Student: The target is a dinitrogenase iron-molybdenum cofactor biosynthesis domain-containing protein from Campylobacterota.

Target sequence: MKVAVPVEGENLKIAQRTGRAPYFAIFEYDGNDFKLLSLNENTHAGEHDHEEGHQEEHSKNEVAHHHKHVKASKLEGCDYIIVRGLGPNMKDALEMEGIKIIKVRKDAGENALEILENIKGELK

Starting minibinder, 68 residues: NGLSIPEQNAEFERRMAAVQADQQRAGNRVASRLGSPERQARVREKFARAFQQSRAIALAELRRRQQQ

This is the structural model for those sequences.
């Protein structure tokens, strides 16, 4: 199975906001081990300048916009995404691709692999 | 950019050393919850392997930029 985690970069630090994360780390999980396959650049991360300080409108147009970026970030085929923070447009866009969302709190850890090891019982 | 290739390589190595230290600390936190030395060693190895994978990805990207 494949699991995505929005991260700040090669340090695999989980991003606080999924839509603003510079990268998505893609892991392969075989039931025992996680293998890092790629760091996919998030093409949406640089487009939120006009939304500074304001909550984005939840609408079908914004969902479609976020859905384009889910595809551009090559998240198709991921079974799960692990997130700290997620807005409603990105949530709907991920669900359109059939990606199951697991939201984690700070106590799960900051490092993506640490978080994955702690929550792997939730992955089928 | 403003850096020579040797300076870019040096900055890369410093950044990777910091990433490695962070990954090792994360592995140690996970291992500390395990009751056997064998399980602890296995978890630490997983985190060391994940660092090598992350480093390889970052190095390939650095080399690509340097060859433009």
């Amino acid at each position: 199975m494949k699991v995505a985690v929005p991260v700040e970069g090669e340090n695999l630090k989980i991003a606080q906001r999924t839509g603003r994360a510079p990268y998505f780390a893609i892991f392969e999980y075989d039931g025992n081990d996680f293998k890092l396959l790629s760091l996919n650049e998030n093409t949406h991360a640089g487009e939120h300048d006009h939304e500074e300080g304001h909550q984005e409108e939840h609408s079908k147009n914004e969902v479609a916009h976020h859905h384009k970026h889910v595809k551009a970030s090559k998240l198709e085929g991921c079974d799960y995404i692990i997130v700290r923070g997620l807005g409603p447009n990105m949530k709907d866009a991920l669900e359109m691709e059939g990606i199951k969302i697991i939201k984690v709190r700070k106590d799960a850890g900051e490092n993506a692999l640490e978080i994955l090891e702690n929550i792997k019982g939730e992955l089928k | 950019n403003g850096l020579s290739i040797p300076e870019q390589n040096a900055e890369f190595e410093r950044r990777m050393a910091a990433v490695q230290a962070d990954q090792q600390r994360a592995g140690n936190r996970v291992a500390s919850r395990l009751g056997s030395p064998e399980r602890q060693a296995r978890v630490r190895e997983k985190f060391a392997r994940a660092f090598q994978q992350s480093r390889a990805i970052a190095l390939a990207e650095l080399r690509r930029r340097q060859q433009q």

Where do they meet?

Tutor: The binder's first helix runs from the target's E10 and N11 loop to its N111, E114 and N118. The second lies against target helix residues L113, E114 and E117 and strand residues L36, S38 and L39. Nothing here is measured; all structures and effects on binding are predictions.

Student: Each round alters the template, the best design so far. What does A26K do?

Tutor: It gives a much poorer predicted binder. A26, in the first helix, rests against target N111, and with lysine the binder cannot be placed reliably. A long, charged side chain may not fit there.

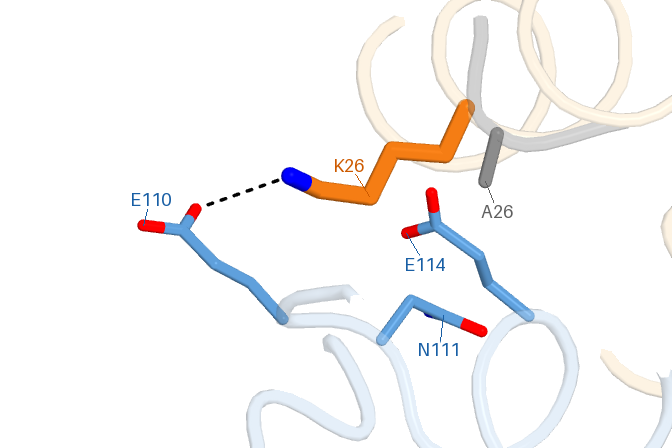
A26K near target E110, N111 and E114, with the old side chain gray, the new one orange and target residues blue. Here and below, any dashes link polar atoms that lie close in one sampled model; some don't hold up in repeat predictions, and the text doesn't count them.

Student: What about R15V with A26I?

Tutor: That design is expected to be a weaker binder. In the first helix, valine loses R15's salt bridge to target E10, while isoleucine touches target E114 as well as N111. Binder R33 also loses its hydrogen bond to target N118. Either replacement could be responsible.

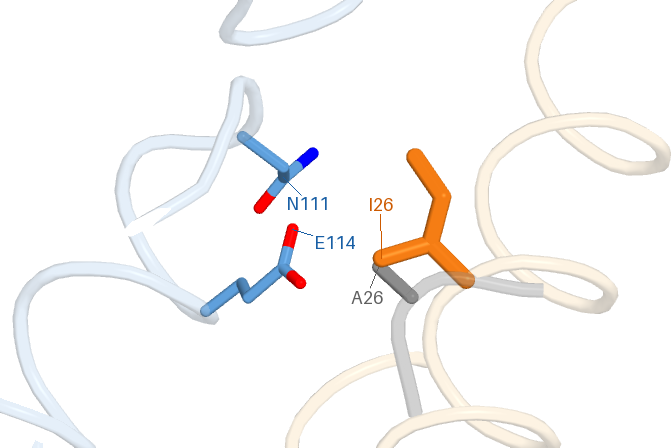
A26I beside target N111 and E114.

Student: And F47L, in the second helix?

Tutor: A far poorer predicted binder results. F47 lies across target L113, E114 and E117, whereas leucine yields no dependable binding arrangement. The broad ring probably supplies a surface that leucine cannot match.

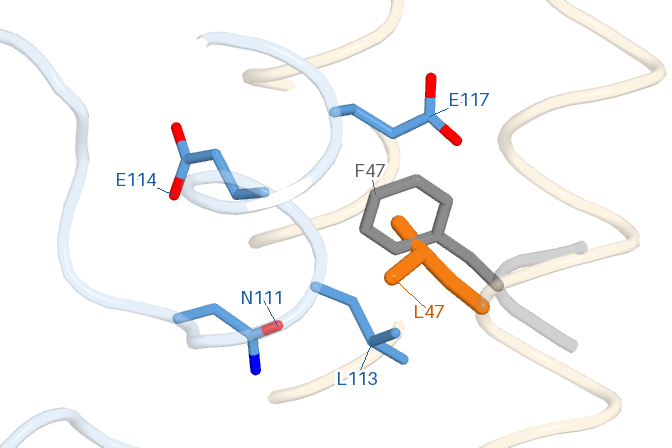
F47L with target N111, L113, E114 and E117.

Student: How does V43M fare?

Tutor: It is expected to be a much stronger binder and becomes the template. V43, in the second helix, has no consistent target contact, but methionine reaches target E117. Its flexible, nonpolar chain plausibly covers the carbon portion of that glutamate.

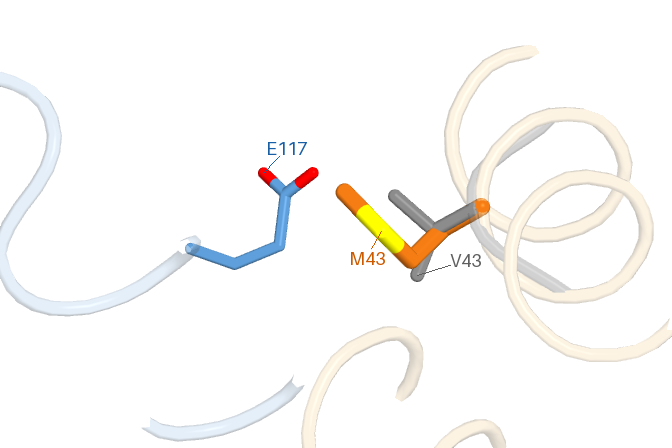
V43M beside target E117.

Student: What happens with M43E?

Tutor: The result is a poorer predicted binder. Glutamate still lies against target E117, but now two negative charges sit together, and they probably repel.

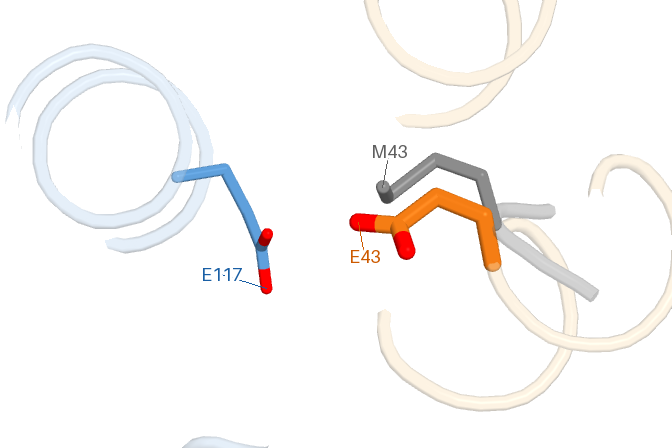
M43E beside target E117.

Student: And A26E together with M43Q?

Tutor: We expect a much weaker binder. Position 26 trades its contact with target N111 for a negative charge near target E114, and glutamine loses methionine's hold on target E117. Both look unfavorable, though this round cannot separate them.

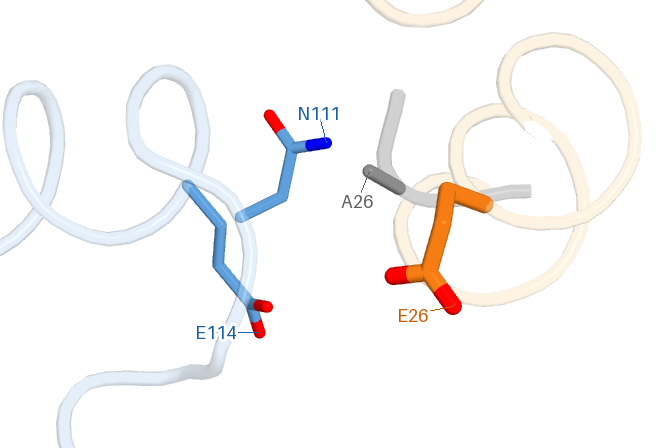
A26E near target N111 and E114.

Student: What does V30N do in the first helix?

Tutor: It makes a poorer predicted binder. Valine sits against target E114; asparagine keeps that contact and adds a hydrogen bond to it. The bond may not repay the cost of pulling water away from a polar amide.

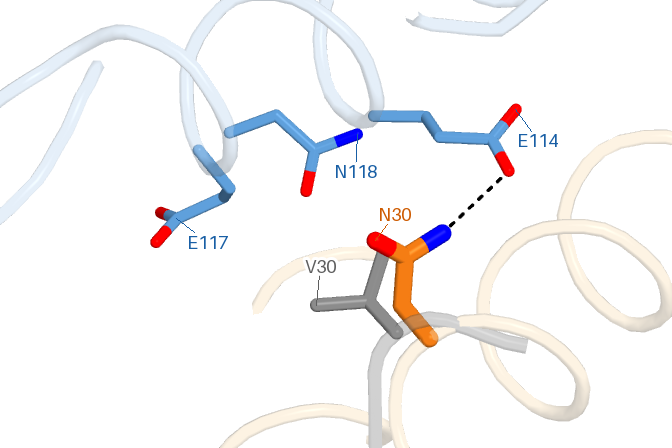
V30N with target E114, E117 and N118.

Student: How about R15M plus I57E?

Tutor: This variant is expected to be a far weaker binder. The salt bridge to target E10 disappears. In the second helix, I57 covers target L36, S38 and L39, whereas glutamate only grazes L37, S38 and L39. A charge probably suits this leucine-rich strand badly, although the replacements are judged together.

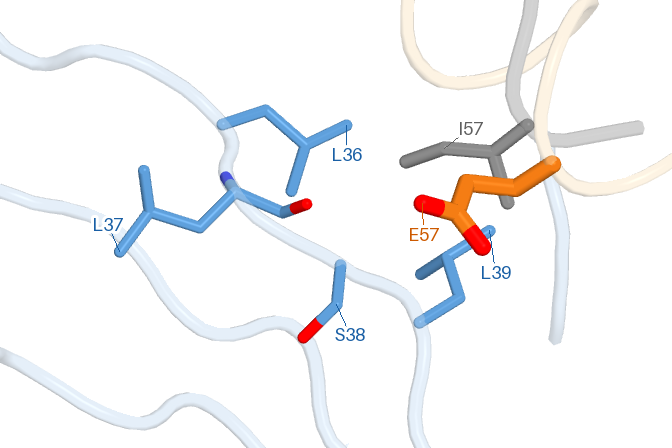
I57E along target L36, L37, S38 and L39.

Student: What comes of M43R?

Tutor: A much poorer predicted binder. Arginine keeps the contact with target E117 and forms a salt bridge to it, but approaches the positive target K120, and binder K46 loses its own bridge to E117. With either charge trailing methionine, the position appears to prefer nonpolar contact.

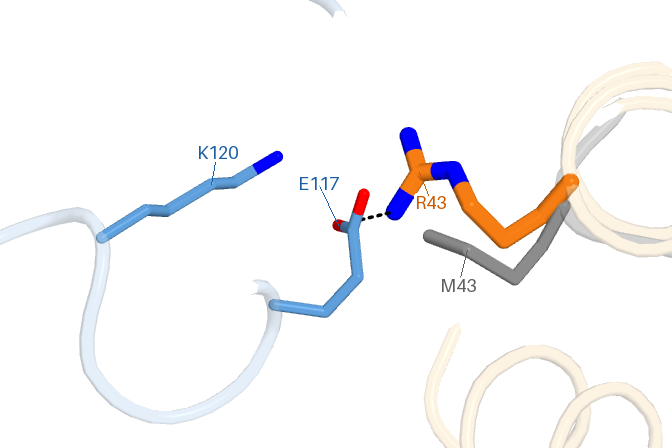
M43R near target E117 and K120.

Student: And F47Y?

Tutor: It is expected to be a much weaker binder. The template's phenylalanine rests on target L113 and E114, and with tyrosine no trustworthy placement emerges. Perhaps the added hydroxyl lacks room or a hydrogen-bonding partner.

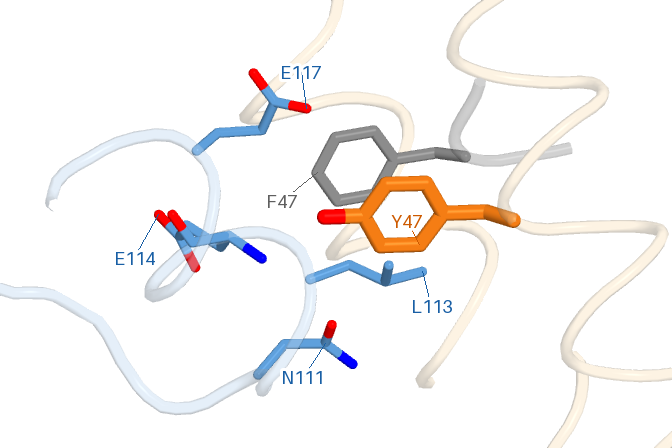
F47Y with target N111, L113, E114 and E117.

Student: What about R15M alone?

Tutor: That is a poorer predicted binder. Methionine makes no lasting target contact, so losing the salt bridge to target E10 is the likely cause. The drop is smaller than with I57E included, suggesting that I57E does harm of its own.

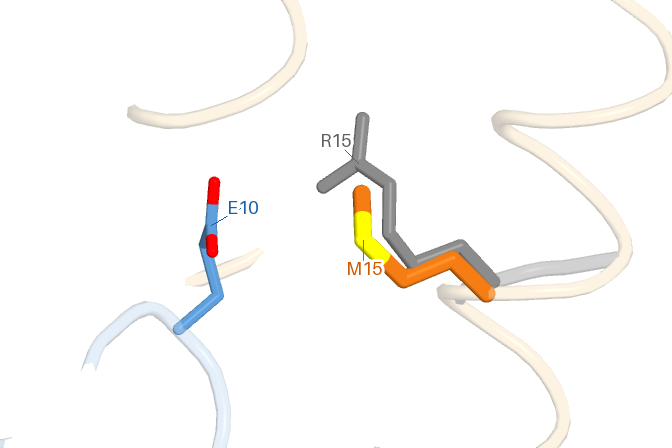
R15M beside target E10.

Student: How does K46E, in the second helix, turn out?

Tutor: It is a better predicted binder and becomes the template. Lysine forms salt bridges with target D33 and E117 and a hydrogen bond to the target's N32 backbone, but sits near target K120. Glutamate instead bonds to the backbone of target F34 and leans on target L113. These contacts may outweigh its closeness to the acidic D33 and E117.

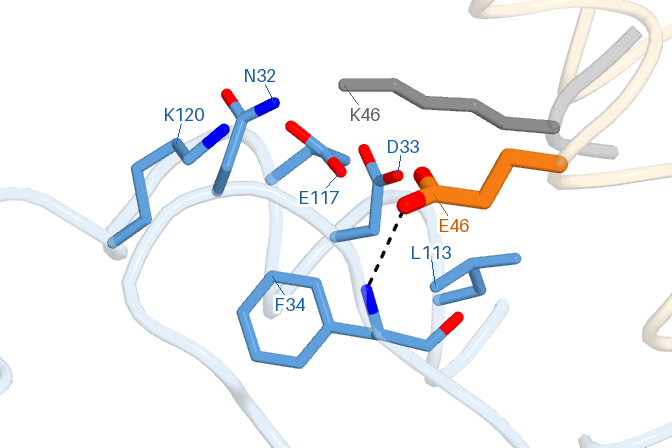
K46E among target N32, D33, F34, L113, E117 and K120.

Student: And Q23F with A50V?

Tutor: The pair is expected to give a stronger binder, and both enter the template. In the first helix, position 23 exchanges a hydrogen bond to target N111 for ring contacts with target N11 and L12. In the second, alanine only brushes target L36 and L113, while valine settles against L113. Added nonpolar contact probably helps, but neither replacement can be credited alone.

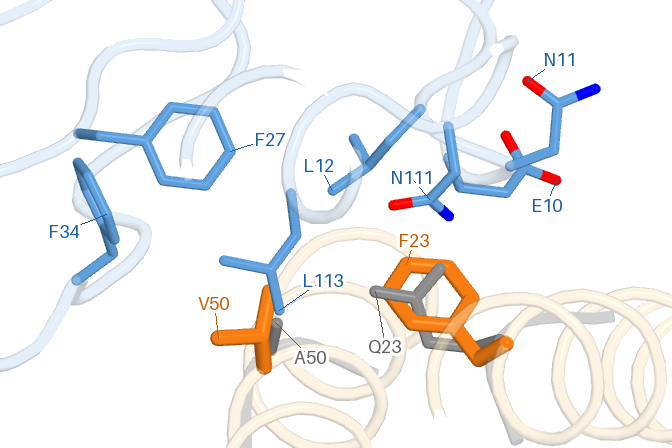
Q23F and A50V with target E10, N11, L12, F27, F34, N111 and L113.

Student: What if E46K now restores the lysine?

Tutor: It is a comparable predicted binder, so the template keeps E46. Lysine regains its bonds to target N32 and D33, again near K120, and gives up target F34 and L113. Glutamate's earlier advantage may depend on the surrounding residues; the contacts do not settle why.

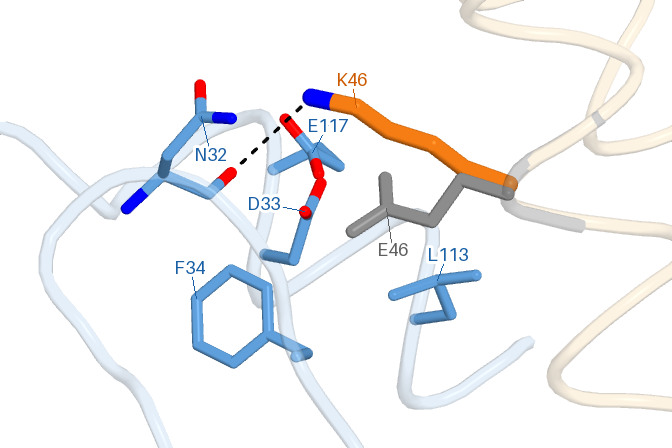
E46K among target N32, D33, F34, L113 and E117.

Student: What does A58S change?

Tutor: Predicted binding is about the same, and the template stays. A58, in the second helix, rests on target E10, which serine only skims. That small contact seems to matter little.

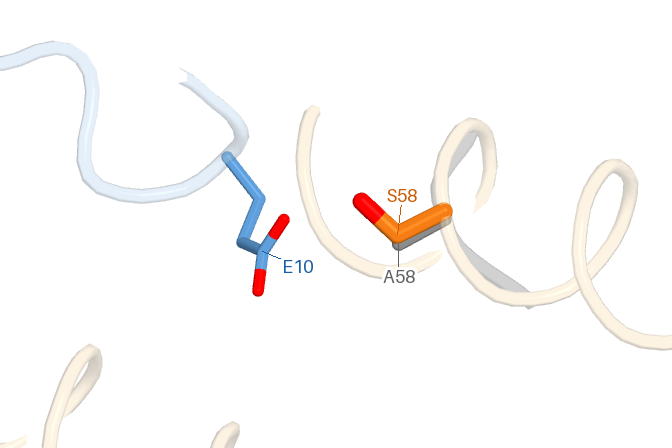
A58S beside target E10.

Student: And R29Y with V50L?

Tutor: Together they make a far poorer predicted binder. In the first helix, tyrosine loses R29's salt bridge to target E114. Leucine reaches beyond target L113 to L12, F27 and L36, yet binder A26 and R33 lose contact with target E114 and N118, respectively. The missing bridge, crowding by leucine, or both could explain it.

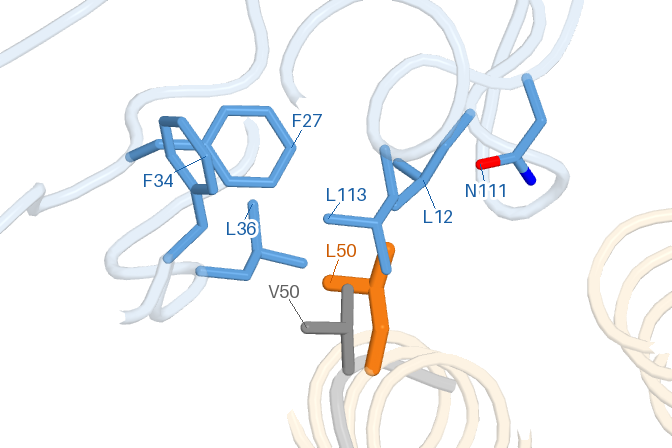
V50L among target L12, F27, F34, L36, N111 and L113.

Student: How about R33N?

Tutor: It is expected to be a similarly strong binder and is not carried forward. Asparagine drops the first helix's hydrogen bond to target N118, which therefore looks dispensable.

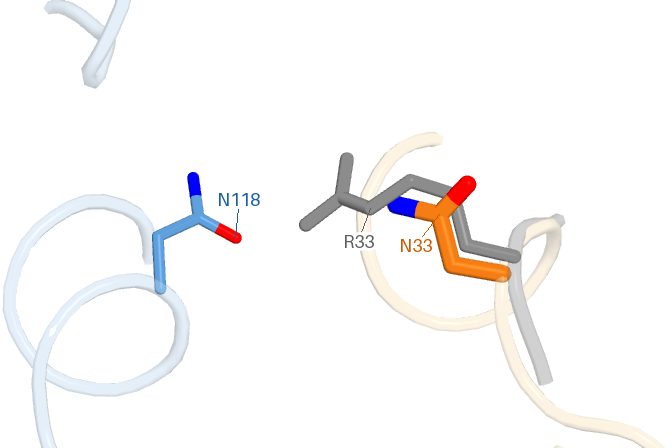
R33N near target N118.

Student: And S32R with M43I?

Tutor: Predicted binding is essentially unchanged, so the template stands. Position 32, in the first helix, has no stable target contact either way. Isoleucine meets target E117 as methionine does, consistent with a need for a nonpolar side chain larger than valine.

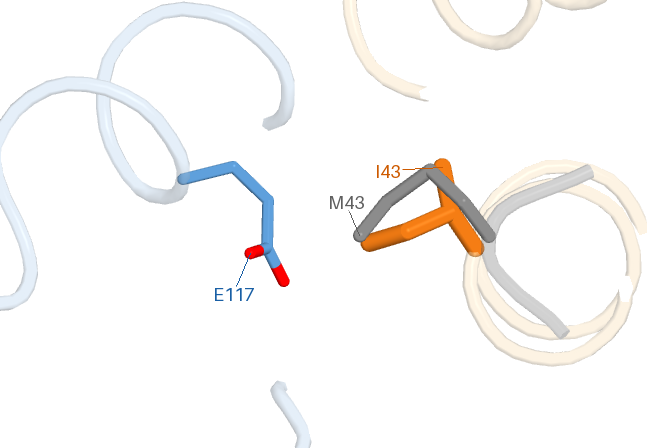
M43I beside target E117.

Student: Which design is best overall?

Tutor: The one carrying Q23F, V43M, K46E and A50V. It is a much better predicted binder than the start, with a confidently modelled interface.

Its sequence: NGLSIPEQNAEFERRMAAVQADFQRAGNRVASRLGSPERQARMREEFARVFQQSRAIALAELRRRQQQ

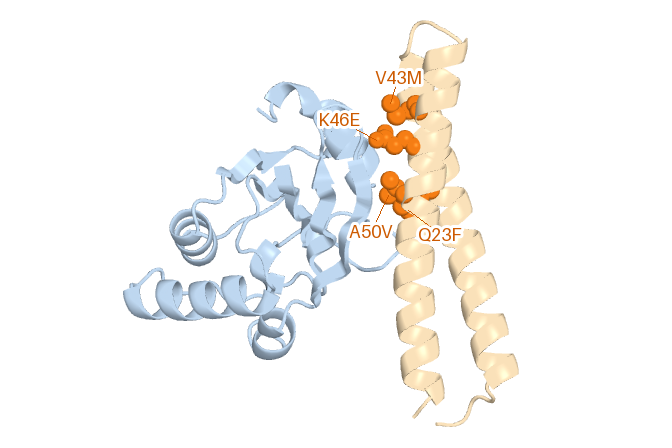
The whole final complex, with the target pale blue, the binder pale orange and side chains that differ from the start as orange spheres.

Student: So what does this target want from a binder?

Tutor: The predictions favor nonpolar contact with the target's L113, E114 and E117 helix, despite its acidity: phenylalanine at binder position 47, methionine or perhaps isoleucine at 43, and valine at 30. They also favor binder F23 and V50 as a pair, and R15 bridging to target E10. With less direct evidence, they support binder I57 on the target's strand and R29 opposite target E114. Glutamate at binder position 46 matches or beats lysine, while positions 32, 33 and 58 tolerate the replacements tried.

In the binder, they argue against enlarging A26, swapping F47 even for leucine or tyrosine, and placing a charge at 43 or, probably, 57. An extra hydrogen bond or salt bridge does not ensure a better predicted binder when it costs a well-fitted nonpolar side chain.